Mutating an antibody against a bacterial metal-sulfur cluster biosynthetic enzyme

The starting design is an antibody Fv whose heavy-chain and light-chain loops both rest on the target, a bacterial metal-sulfur cluster biosynthetic enzyme.

Starting design: VH: QVQLVQSGAEVKKPGSSVKVSCKASGYTFTNARISWVRQAPGQGLEYLGYITFGNDDTNYNEKFKGRVTITADKSTSTAYMELSSLRSEDTAVYYCARGEVDITNLKVKFVWGQGTMVTVSS VL: DVVMTQSPLSLPVTLGQPASISCRSSQSVVSIYGSNMLNWFQQRPGQSPRRLIYKASNRDSGVPDRFSGSGSGTDFTLKISRVEAEDVGVYYCMQSSENPRTFGQGTKLEIK

Target: MKTLSDVANAITKVMHPAINYPLTELGIVTDIELEDNKVTLVFAFPFPNIPIADQLINSIEQPIKELGLEMEHSIRIMSVEEKVTFLQLETAGWKGK

A model of the two together, with the target as the first chain:
């Protein structure tokens, strides 16, 4: 039986492809819940129409599926405070491309 | 507040190696990126690479063809840059530098070490 | 590597007058989040460099407001609204969008 801790451990390892921080530390992935065999979570993006949104979503879904779980997600825009923090982490962790 | 203090000047012979240290003080070691930049006498700035503390992610300027090695010691908050197979054109001041974000005061700073003169002569 | 080209390379300026330095990159330095990953550094004679501007237009902490940055994509400008004696030195742009980070050639600002 998989626990919320198992899910958290798997997804906190998922790094942004261009920023040297996990998606969870960036605030892109939040509100993680587990009920039965289904993970629900929220993708919070700093702007609408992020060109790599599908890539980011798939990068989280893959480890969840490897645990034998299903994923449901919703998308929202970051709050002002969340965006300020995100942009500061982008400045500190931007690795290229 | 962050300070970066570098090791002292070095005189080296061609073909040898030099290892410059950069000690960070005034804050935590976690997730900091330390970059290395050099400046030959009378010349512009040249990027060597970086290390990110925390996960030891490194990146090197390929111009140096693996002659540069950047490491970190978390226990001493110290980054190191080693340049091997030294040539006379490696004579330069070597700087470490770090970006910092002070979330509490909403301030952004970029801090440079004082520089380390490395002279390569026969 | 991304080539950064500054102009002019030598900039004599009368004290109290404005100064403007151009930086052009060989490719866009815009991140996927729309940030212009372009930095400006000042190096006074005999000193370590000091960052003035990050993300094209944001002043570093403690940088006087007479310094401003502008531009996007591939074309960037550093402006000094009123040059003071302490502004003498060499100014460098640097892109941080890709590795290796690369600097422009430098612009030497002098009081004429």
């Amino acid at each position: 039986m998989k626990t919320l801790s198992d899910v958290a451990n798997a997804i906190t390892k998922v790094m942004h492809p261009a920023i040297n921080y996990p998606l969870t530390e960036l605030g892109i992935v939040t509100d993680i819940e587990l009920e039965d065999n289904k993970v629900t979570l929220v993708f919070a993006f700093p702007f609408p129409n992020i060109p790599i949104a599908d890539q980011l979503i798939n990068s989280i879904e893959q480890p969840i599926k490897e645990l034998g779980l299903e994923m449901e997600h919703s998308i929202r825009i970051m709050s002002v405070e969340e965006k300020v923090t995100f942009l500061q982490l982008e400045t500190a962790g931007w690795k290229g491309k | 507040q962050v300070q970066l203090v570098q090791s002292g000047a070095e005189v080296k012979k061609p073909g040898s190696s030099v290892k410059v240290s950069c000690k960070a003080s005034g804050y935590t070691f976690t997730n900091a990126r330390i970059s290395w930049v050099r400046q030959a006498p009378g010349q512009g700035l040249e990027y060597l690479g970086y290390i990110t503390f925390g996960n030891d992610d490194t990146n090197y300027n390929e111009k140096f063809k693996g002659r540069v090695t950047i490491t970190a010691d978390k226990s001493t908050s110290t980054a190191y840059m080693e340049l091997s197979s030294l040539r006379s054109e490696d004579t330069a001041v070597y700087y470490c530098a770090r970006g910092e974000v002070d979330i509490t005061n909403l301030k952004v700073k970029f801090v440079w070490g004082q520089g380390t003169m490395v002279t390569v002569s026969s | 590597d991304v080539v950064m080209t500054q102009s002019p390379l030598s900039l004599p300026v009368t004290l109290g007058q404005p100064a403007s330095i151009s930086c052009r990159s060989s490719q866009s330095v815009v991140s996927i989040y729309g940030s212009n990953m372009l930095n400006w550094f000042q190096q006074r004679p005999g000193q370590s460099p000091r960052r003035l501007i990050y993300k094209a237009s944001n002043r570093d902490s403690g940088v006087p407001d007479r310094f401003s940055g502008s531009g996007s994509g591939t074309d960037f400008t550093l402006k000094i609204s009123r040059v003071e004696a302490e502004d003498v030195g060499v100014y460098y742009c640097m892109q941080s969008s890709e590795n290796p980070r690369t600097f422009g050639q430098g612009t030497k600002l002098e009081i004429k």

All structures and binding outcomes here are computed, not measured. Numbering runs sequentially along each chain.

Light-chain Tyr33 lies in a largely hydrophobic patch around target Phe47, Ile50 and Phe86. Light-chain Ser31, Ser35 and Lys55 make polar contacts with target Glu90, while heavy-chain loops reach target Asn20, Tyr21 and Gln88. Both chains meet the target's tail around Trp94. Each round mutates the incumbent, the best design so far.

Round 1. Problem: Light-chain Asn99, in CDR-L3, hydrogen-bonds to the backbone of target Lys95. Should I expect Asn99 to Tyr to boost binding? Solution: No, expect a decline, so the starting design stays. The variant cannot be placed reliably. A bulky ring may be a poor substitute for a small amide beside the target's backbone.

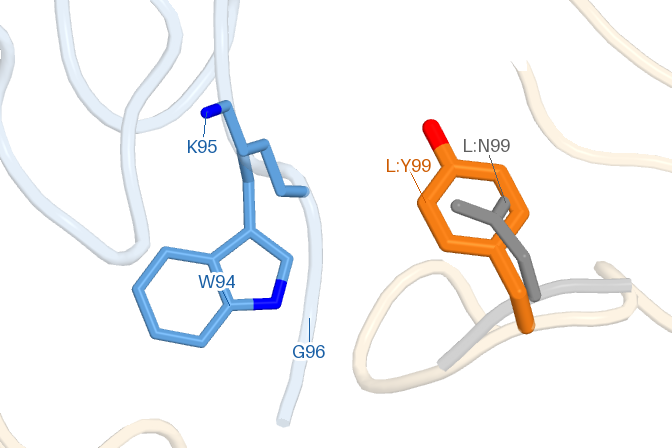
Light-chain Asn99 to Tyr, with the old side chain gray, the new one orange, and target Trp94, Lys95 and Gly96 blue. Each close-up shows one of several predicted models, with close polar atoms joined by dashes; the discussion ignores those that don't recur across predictions.

Round 2. Problem: Heavy-chain Arg33, in CDR-H1, hydrogen-bonds to the target backbone at Gly93 and Trp94, as light-chain Asn99 does at Lys95. Does heavy-chain Arg33 to Lys with light-chain Asn99 to Gln improve binding? Solution: No, predicted binding is worse, and neither is kept. No dependable pose emerges. Both swaps preserve chemical character but alter reach, which may matter for these bonds.

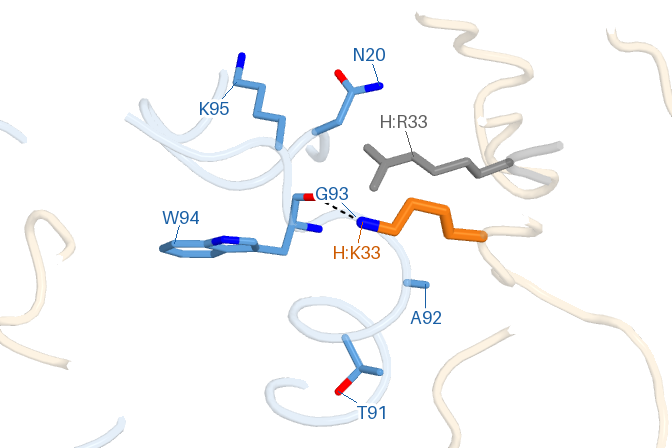
Heavy-chain Arg33 to Lys, with target Gly93, Trp94 and Lys95.

Round 3. Problem: Heavy-chain Tyr50 grazes target Lys95. In CDR-L1, light-chain Ser31 and Tyr33 hydrogen-bond to target Glu90 and His16 respectively. Is heavy-chain Tyr50 to Ala, with light-chain Ser31 to Asn and Tyr33 to His, likely to make the binder stickier? Solution: No, it is predicted to be less sticky and is dropped. Its placement is uncertain. Histidine may fill the hydrophobic patch less well, but any of the three could be responsible.

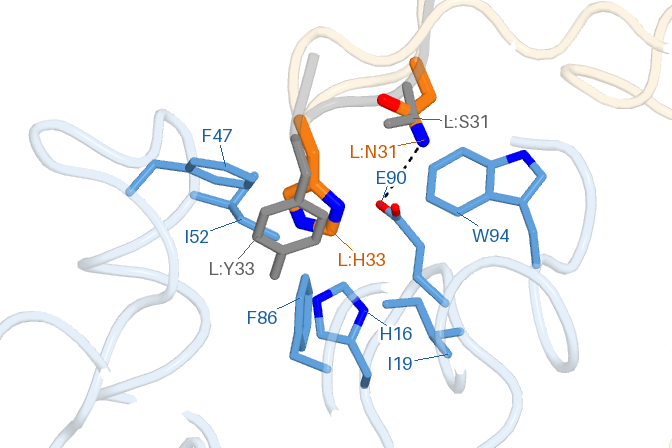
Light-chain Tyr33 to His and Ser31 to Asn, with target His16, Phe47, Glu90 and Trp94.

Round 4. Problem: Heavy-chain Leu106, in CDR-H3, only brushes target Gln88. Should I expect Leu106 to Val to boost binding? Solution: Yes, a boost is predicted, and this becomes the incumbent. Valine touches Gln88 just as lightly, but heavy-chain Val101 now packs against target Ala92. The benefit may be indirect, through how the loop settles.

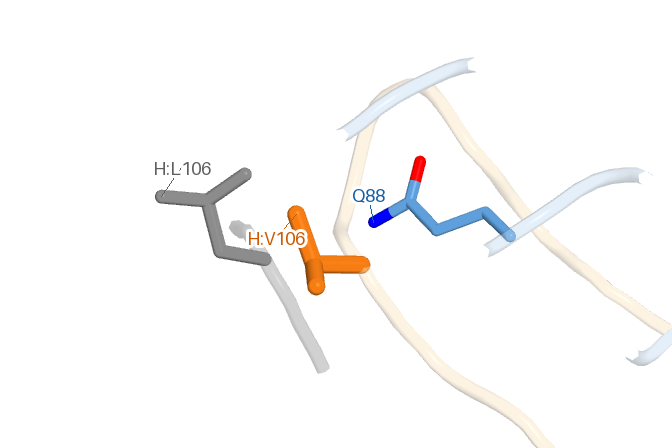
Heavy-chain Leu106 to Val, beside target Gln88.

Round 5. Problem: Heavy-chain Val101, also in CDR-H3, rests against target Ala92. Does Val101 to Thr improve binding? Solution: No, computed binding is far worse, so valine stays. There is no trustworthy pose to inspect. Threonine has nearly valine's shape, which suggests that a hydroxyl is unwelcome at this nonpolar contact.

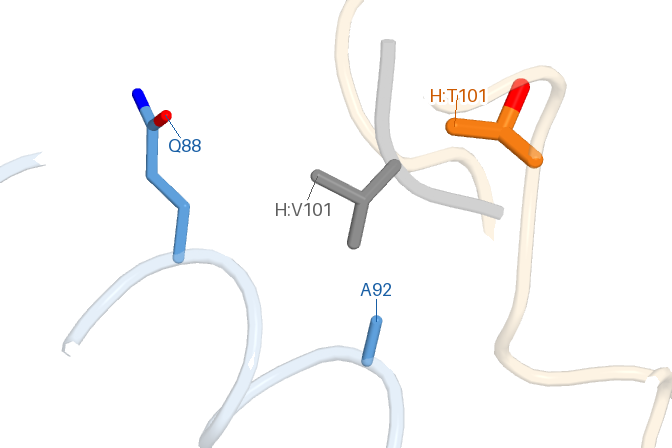
Heavy-chain Val101 to Thr, laid onto the earlier pose, with target Gln88 and Ala92.

Round 6. Problem: Heavy-chain Arg33 bonds to the backbone of target Gly93 and Trp94, while light-chain Ser97, in CDR-L3, skims target Trp94, Gly96 and Lys97. Is Arg33 to Gln with Ser97 to Leu likely to make the binder stickier? Solution: Yes, it is predicted to be stickier, and both carry forward. Leu97 packs against target Trp94 and Lys97 and hydrogen-bonds to both through its backbone. Gln33 makes only glancing contact, while heavy-chain Tyr50 gains a bond to the backbone of target Lys95. Better packing along the tail may explain the gain, though neither mutation is tested alone.

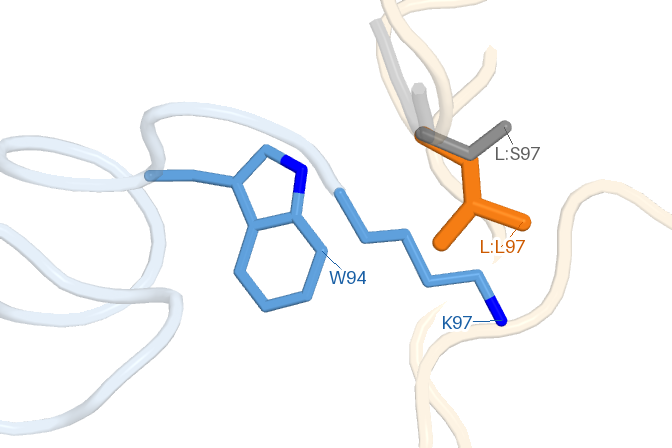
Light-chain Ser97 to Leu, with target Trp94 and Lys97.

Round 7. Problem: Light-chain Ser31 hydrogen-bonds to target Glu90 and leans on target Trp94. Should I expect Ser31 to Gly to boost binding? Solution: No, expect a steep decline, so serine stays. Glycine makes no lasting contact, and light-chain Tyr33 loses its packing against Glu90. The serine hydroxyl probably anchors this loop to the carboxylate, and glycine may also loosen it.

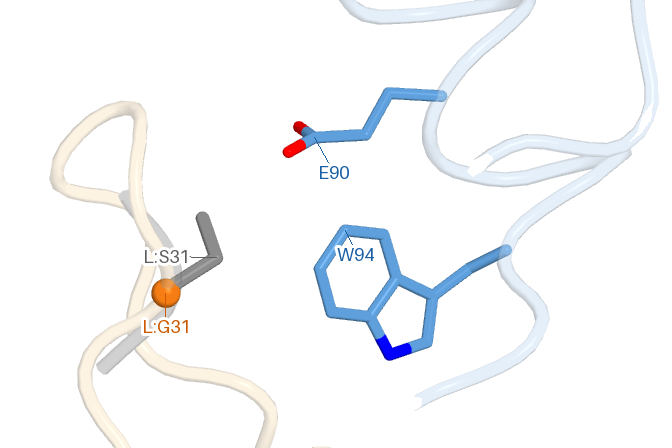
Light-chain Ser31 to Gly, with target Glu90 and Trp94.

Round 8. Problem: Light-chain Leu97 lies against target Trp94 and Lys97, and light-chain Glu98 against that same lysine. Does Leu97 to His with Glu98 to Trp improve binding? Solution: No, the prediction is roughly neutral, and the incumbent stands. Both new residues pack against Lys97 and the backbone bond to it survives, but His97 lacks the Trp94 contacts. Gains and losses may cancel.

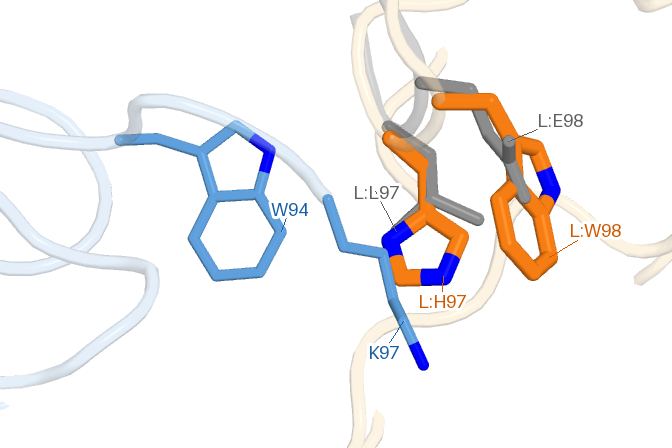
Light-chain Leu97 to His and Glu98 to Trp, with target Trp94 and Lys97.

Round 9. Problem: Heavy-chain Tyr50, in CDR-H2, hydrogen-bonds to the backbone of target Lys95, and light-chain Tyr33 to target His16. Is Tyr50 to Phe with Tyr33 to Met likely to make the binder stickier? Solution: No, it is modelled as less sticky, so both tyrosines stay. Phenylalanine still touches Lys95 and methionine occupies the hydrophobic patch, but both hydrogen bonds vanish, as does a salt bridge from heavy-chain Asp57 to Lys95. Packing alone seems insufficient at one or both sites.

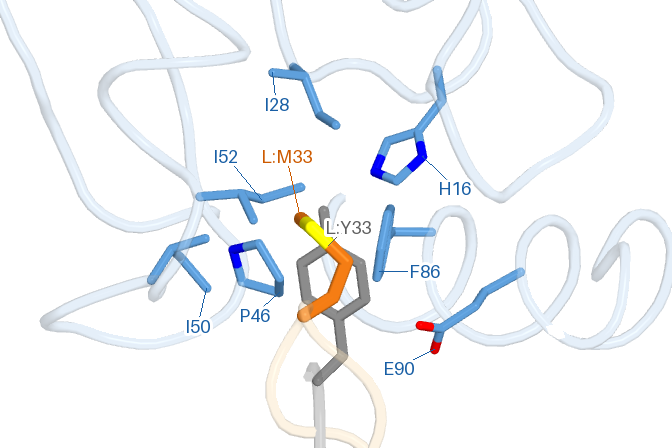
Light-chain Tyr33 to Met, among target His16, Pro46, Ile50 and Phe86.

Round 10. Problem: Heavy-chain Asn55 grazes target Asn20, while light-chain Ser31 and Tyr33 hold target Glu90 and His16. Should I expect heavy-chain Asn55 to Val, with light-chain Ser31 to Lys and Tyr33 to Leu, to boost binding? Solution: No, expect a large decline, and none is kept. The pose is unresolved. Losing both CDR-L1 hydroxyls is a plausible cause, though the effects cannot be separated.

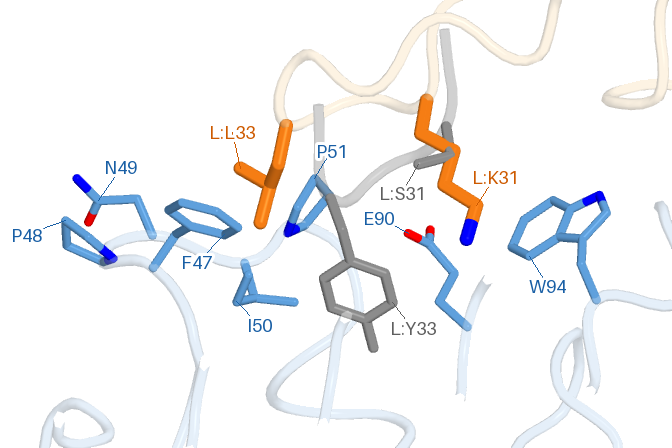
Light-chain Tyr33 to Leu and Ser31 to Lys, laid onto the earlier pose, with target Phe47, Ile50, Glu90 and Trp94.

Round 11. Problem: Heavy-chain Asn31, in CDR-H1, hydrogen-bonds through its backbone to target Asn20. Does Asn31 to Arg improve binding? Solution: Yes, predicted binding improves, giving a new incumbent. Arginine lies along target Asn20, Tyr21 and Pro22 and forms a salt bridge with target Glu25. Its length and positive charge appear to suit an acid that asparagine does not reach.

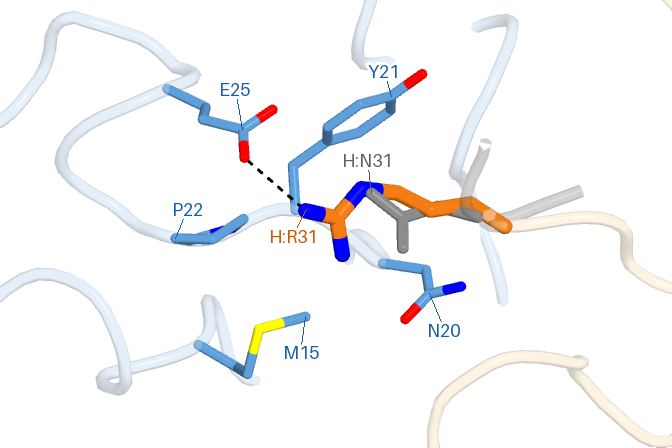
Heavy-chain Asn31 to Arg, with target Asn20, Tyr21, Pro22 and Glu25.

Round 12. Problem: Heavy-chain Arg31 pairs with target Glu25, light-chain Val29 has no stable target contact, and light-chain Asn99 bonds to the backbone of target Lys95 and Lys97. Are Arg31 to Asn, Val29 to Leu and Asn99 to Gly likely to make the binder stickier? Solution: No, it is predicted to be far less sticky and is discarded. Gly99 makes a backbone bond with target Gly96, but the Glu25 salt bridge disappears, as does the bond from light-chain Ser31 to target Glu90. Both losses probably hurt, and Leu29 may disturb CDR-L1.

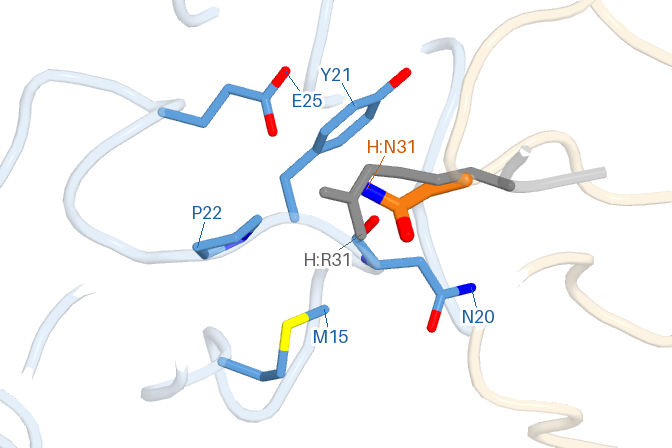
Heavy-chain Arg31 to Asn, with target Asn20, Tyr21 and Glu25.

Round 13. Problem: Heavy-chain Val101 touches target Ala92, while heavy-chain Asn105 has no persistent partner on the target. Should I expect Val101 to Ala with Asn105 to Gly to boost binding? Solution: No, expect a decline, and the incumbent holds. Alanine scarcely reaches target Tyr21 and Ala92, and glycine adds no contact. Reduced packing or a floppier CDR-H3 could be the cause.

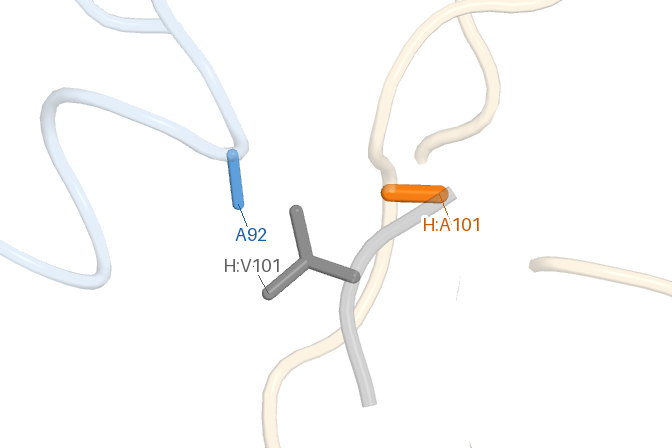
Heavy-chain Val101 to Ala beside target Ala92, with the old binder laid onto the new pose.

Round 14. Problem: Light-chain Tyr33 bonds to target His16, while light-chain Glu98 and Asn99 contact the target's tail. Does combining Tyr33 to Phe, Glu98 to Leu and Asn99 to Phe improve binding? Solution: No, modelled binding is far worse, and all are dropped. Without a reliable pose the cause is open, but the lost hydroxyl echoes round 9, and the ring at position 99 echoes round 1.

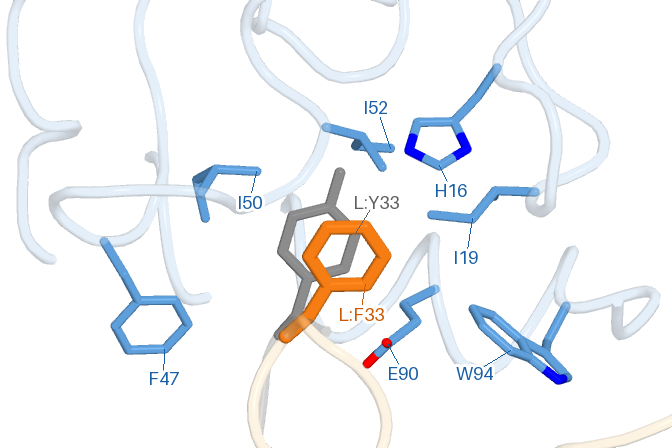
Light-chain Tyr33 to Phe, laid onto the earlier pose, with target His16, Phe47 and Ile50.

Round 15. Problem: Heavy-chain Asn55, in CDR-H2, hydrogen-bonds to target Asn20, heavy-chain Gly99, in CDR-H3, makes no consistent contact, and light-chain Asn99 bonds to the tail's backbone. Are heavy-chain Asn55 to Asp and Gly99 to Thr, with light-chain Asn99 to Gly, likely to make the binder stickier? Solution: Yes, it is predicted to be stickier, and all are kept. Heavy-chain Thr99 packs against target Ala92, and light-chain Gly99 bonds backbone to backbone with target Gly96. Asp55 only brushes target Met15 and Asn20, while heavy-chain Thr52 regains a bond to Asn20. The new packing may help, but no single mutation can be credited.

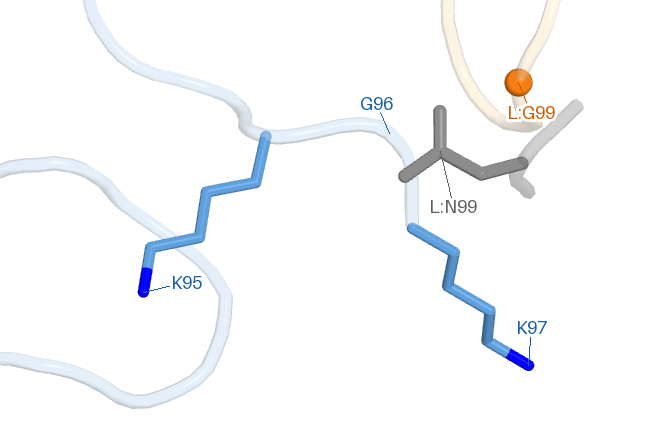
Light-chain Asn99 to Gly, with target Lys95, Gly96 and Lys97.

The round 15 design is the best overall, with predicted binding far better than at the start. It carries heavy-chain Asn31 to Arg, Arg33 to Gln, Asn55 to Asp, Gly99 to Thr and Leu106 to Val, plus light-chain Ser97 to Leu and Asn99 to Gly.

Final design: VH: QVQLVQSGAEVKKPGSSVKVSCKASGYTFTRAQISWVRQAPGQGLEYLGYITFGDDDTNYNEKFKGRVTITADKSTSTAYMELSSLRSEDTAVYYCARTEVDITNVKVKFVWGQGTMVTVSS VL: DVVMTQSPLSLPVTLGQPASISCRSSQSVVSIYGSNMLNWFQQRPGQSPRRLIYKASNRDSGVPDRFSGSGSGTDFTLKISRVEAEDVGVYYCMQSLEGPRTFGQGTKLEIK

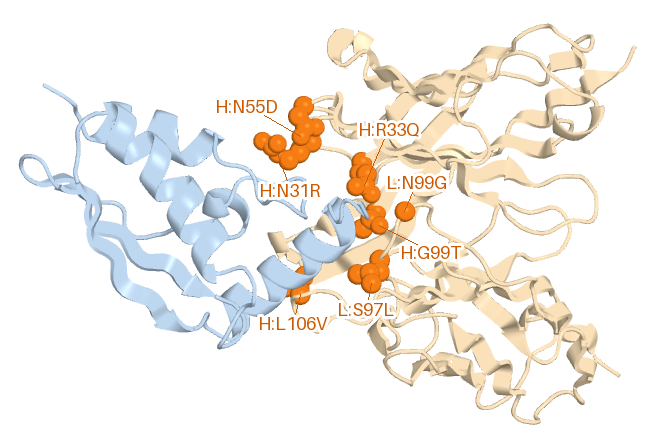
The final complex, with the target pale blue, the binder pale orange, and side chains that differ from the start as orange spheres.

What does this target want? The predictions favor tyrosine at light-chain 33, offering a ring to the hydrophobic patch and a hydroxyl to target His16. They favor serine at light-chain 31, which joins light-chain Ser35 and Lys55 around target Glu90. In the heavy chain, they favor a long, positive arginine at 31 for target Glu25, nonpolar valine at 101 against the target helix bearing Gln88 and Ala92, and valine over leucine at 106. Light-chain Leu97 against target Trp94, light-chain Gly99 along the tail and heavy-chain Thr99 against target Ala92 are supported only in combinations.

The predictions argue against removing the light-chain Ser31 side chain, putting a polar group at heavy-chain 101, or placing an aromatic ring at light-chain 99. Every variant replacing light-chain Tyr33 also fares worse, though always alongside other mutations.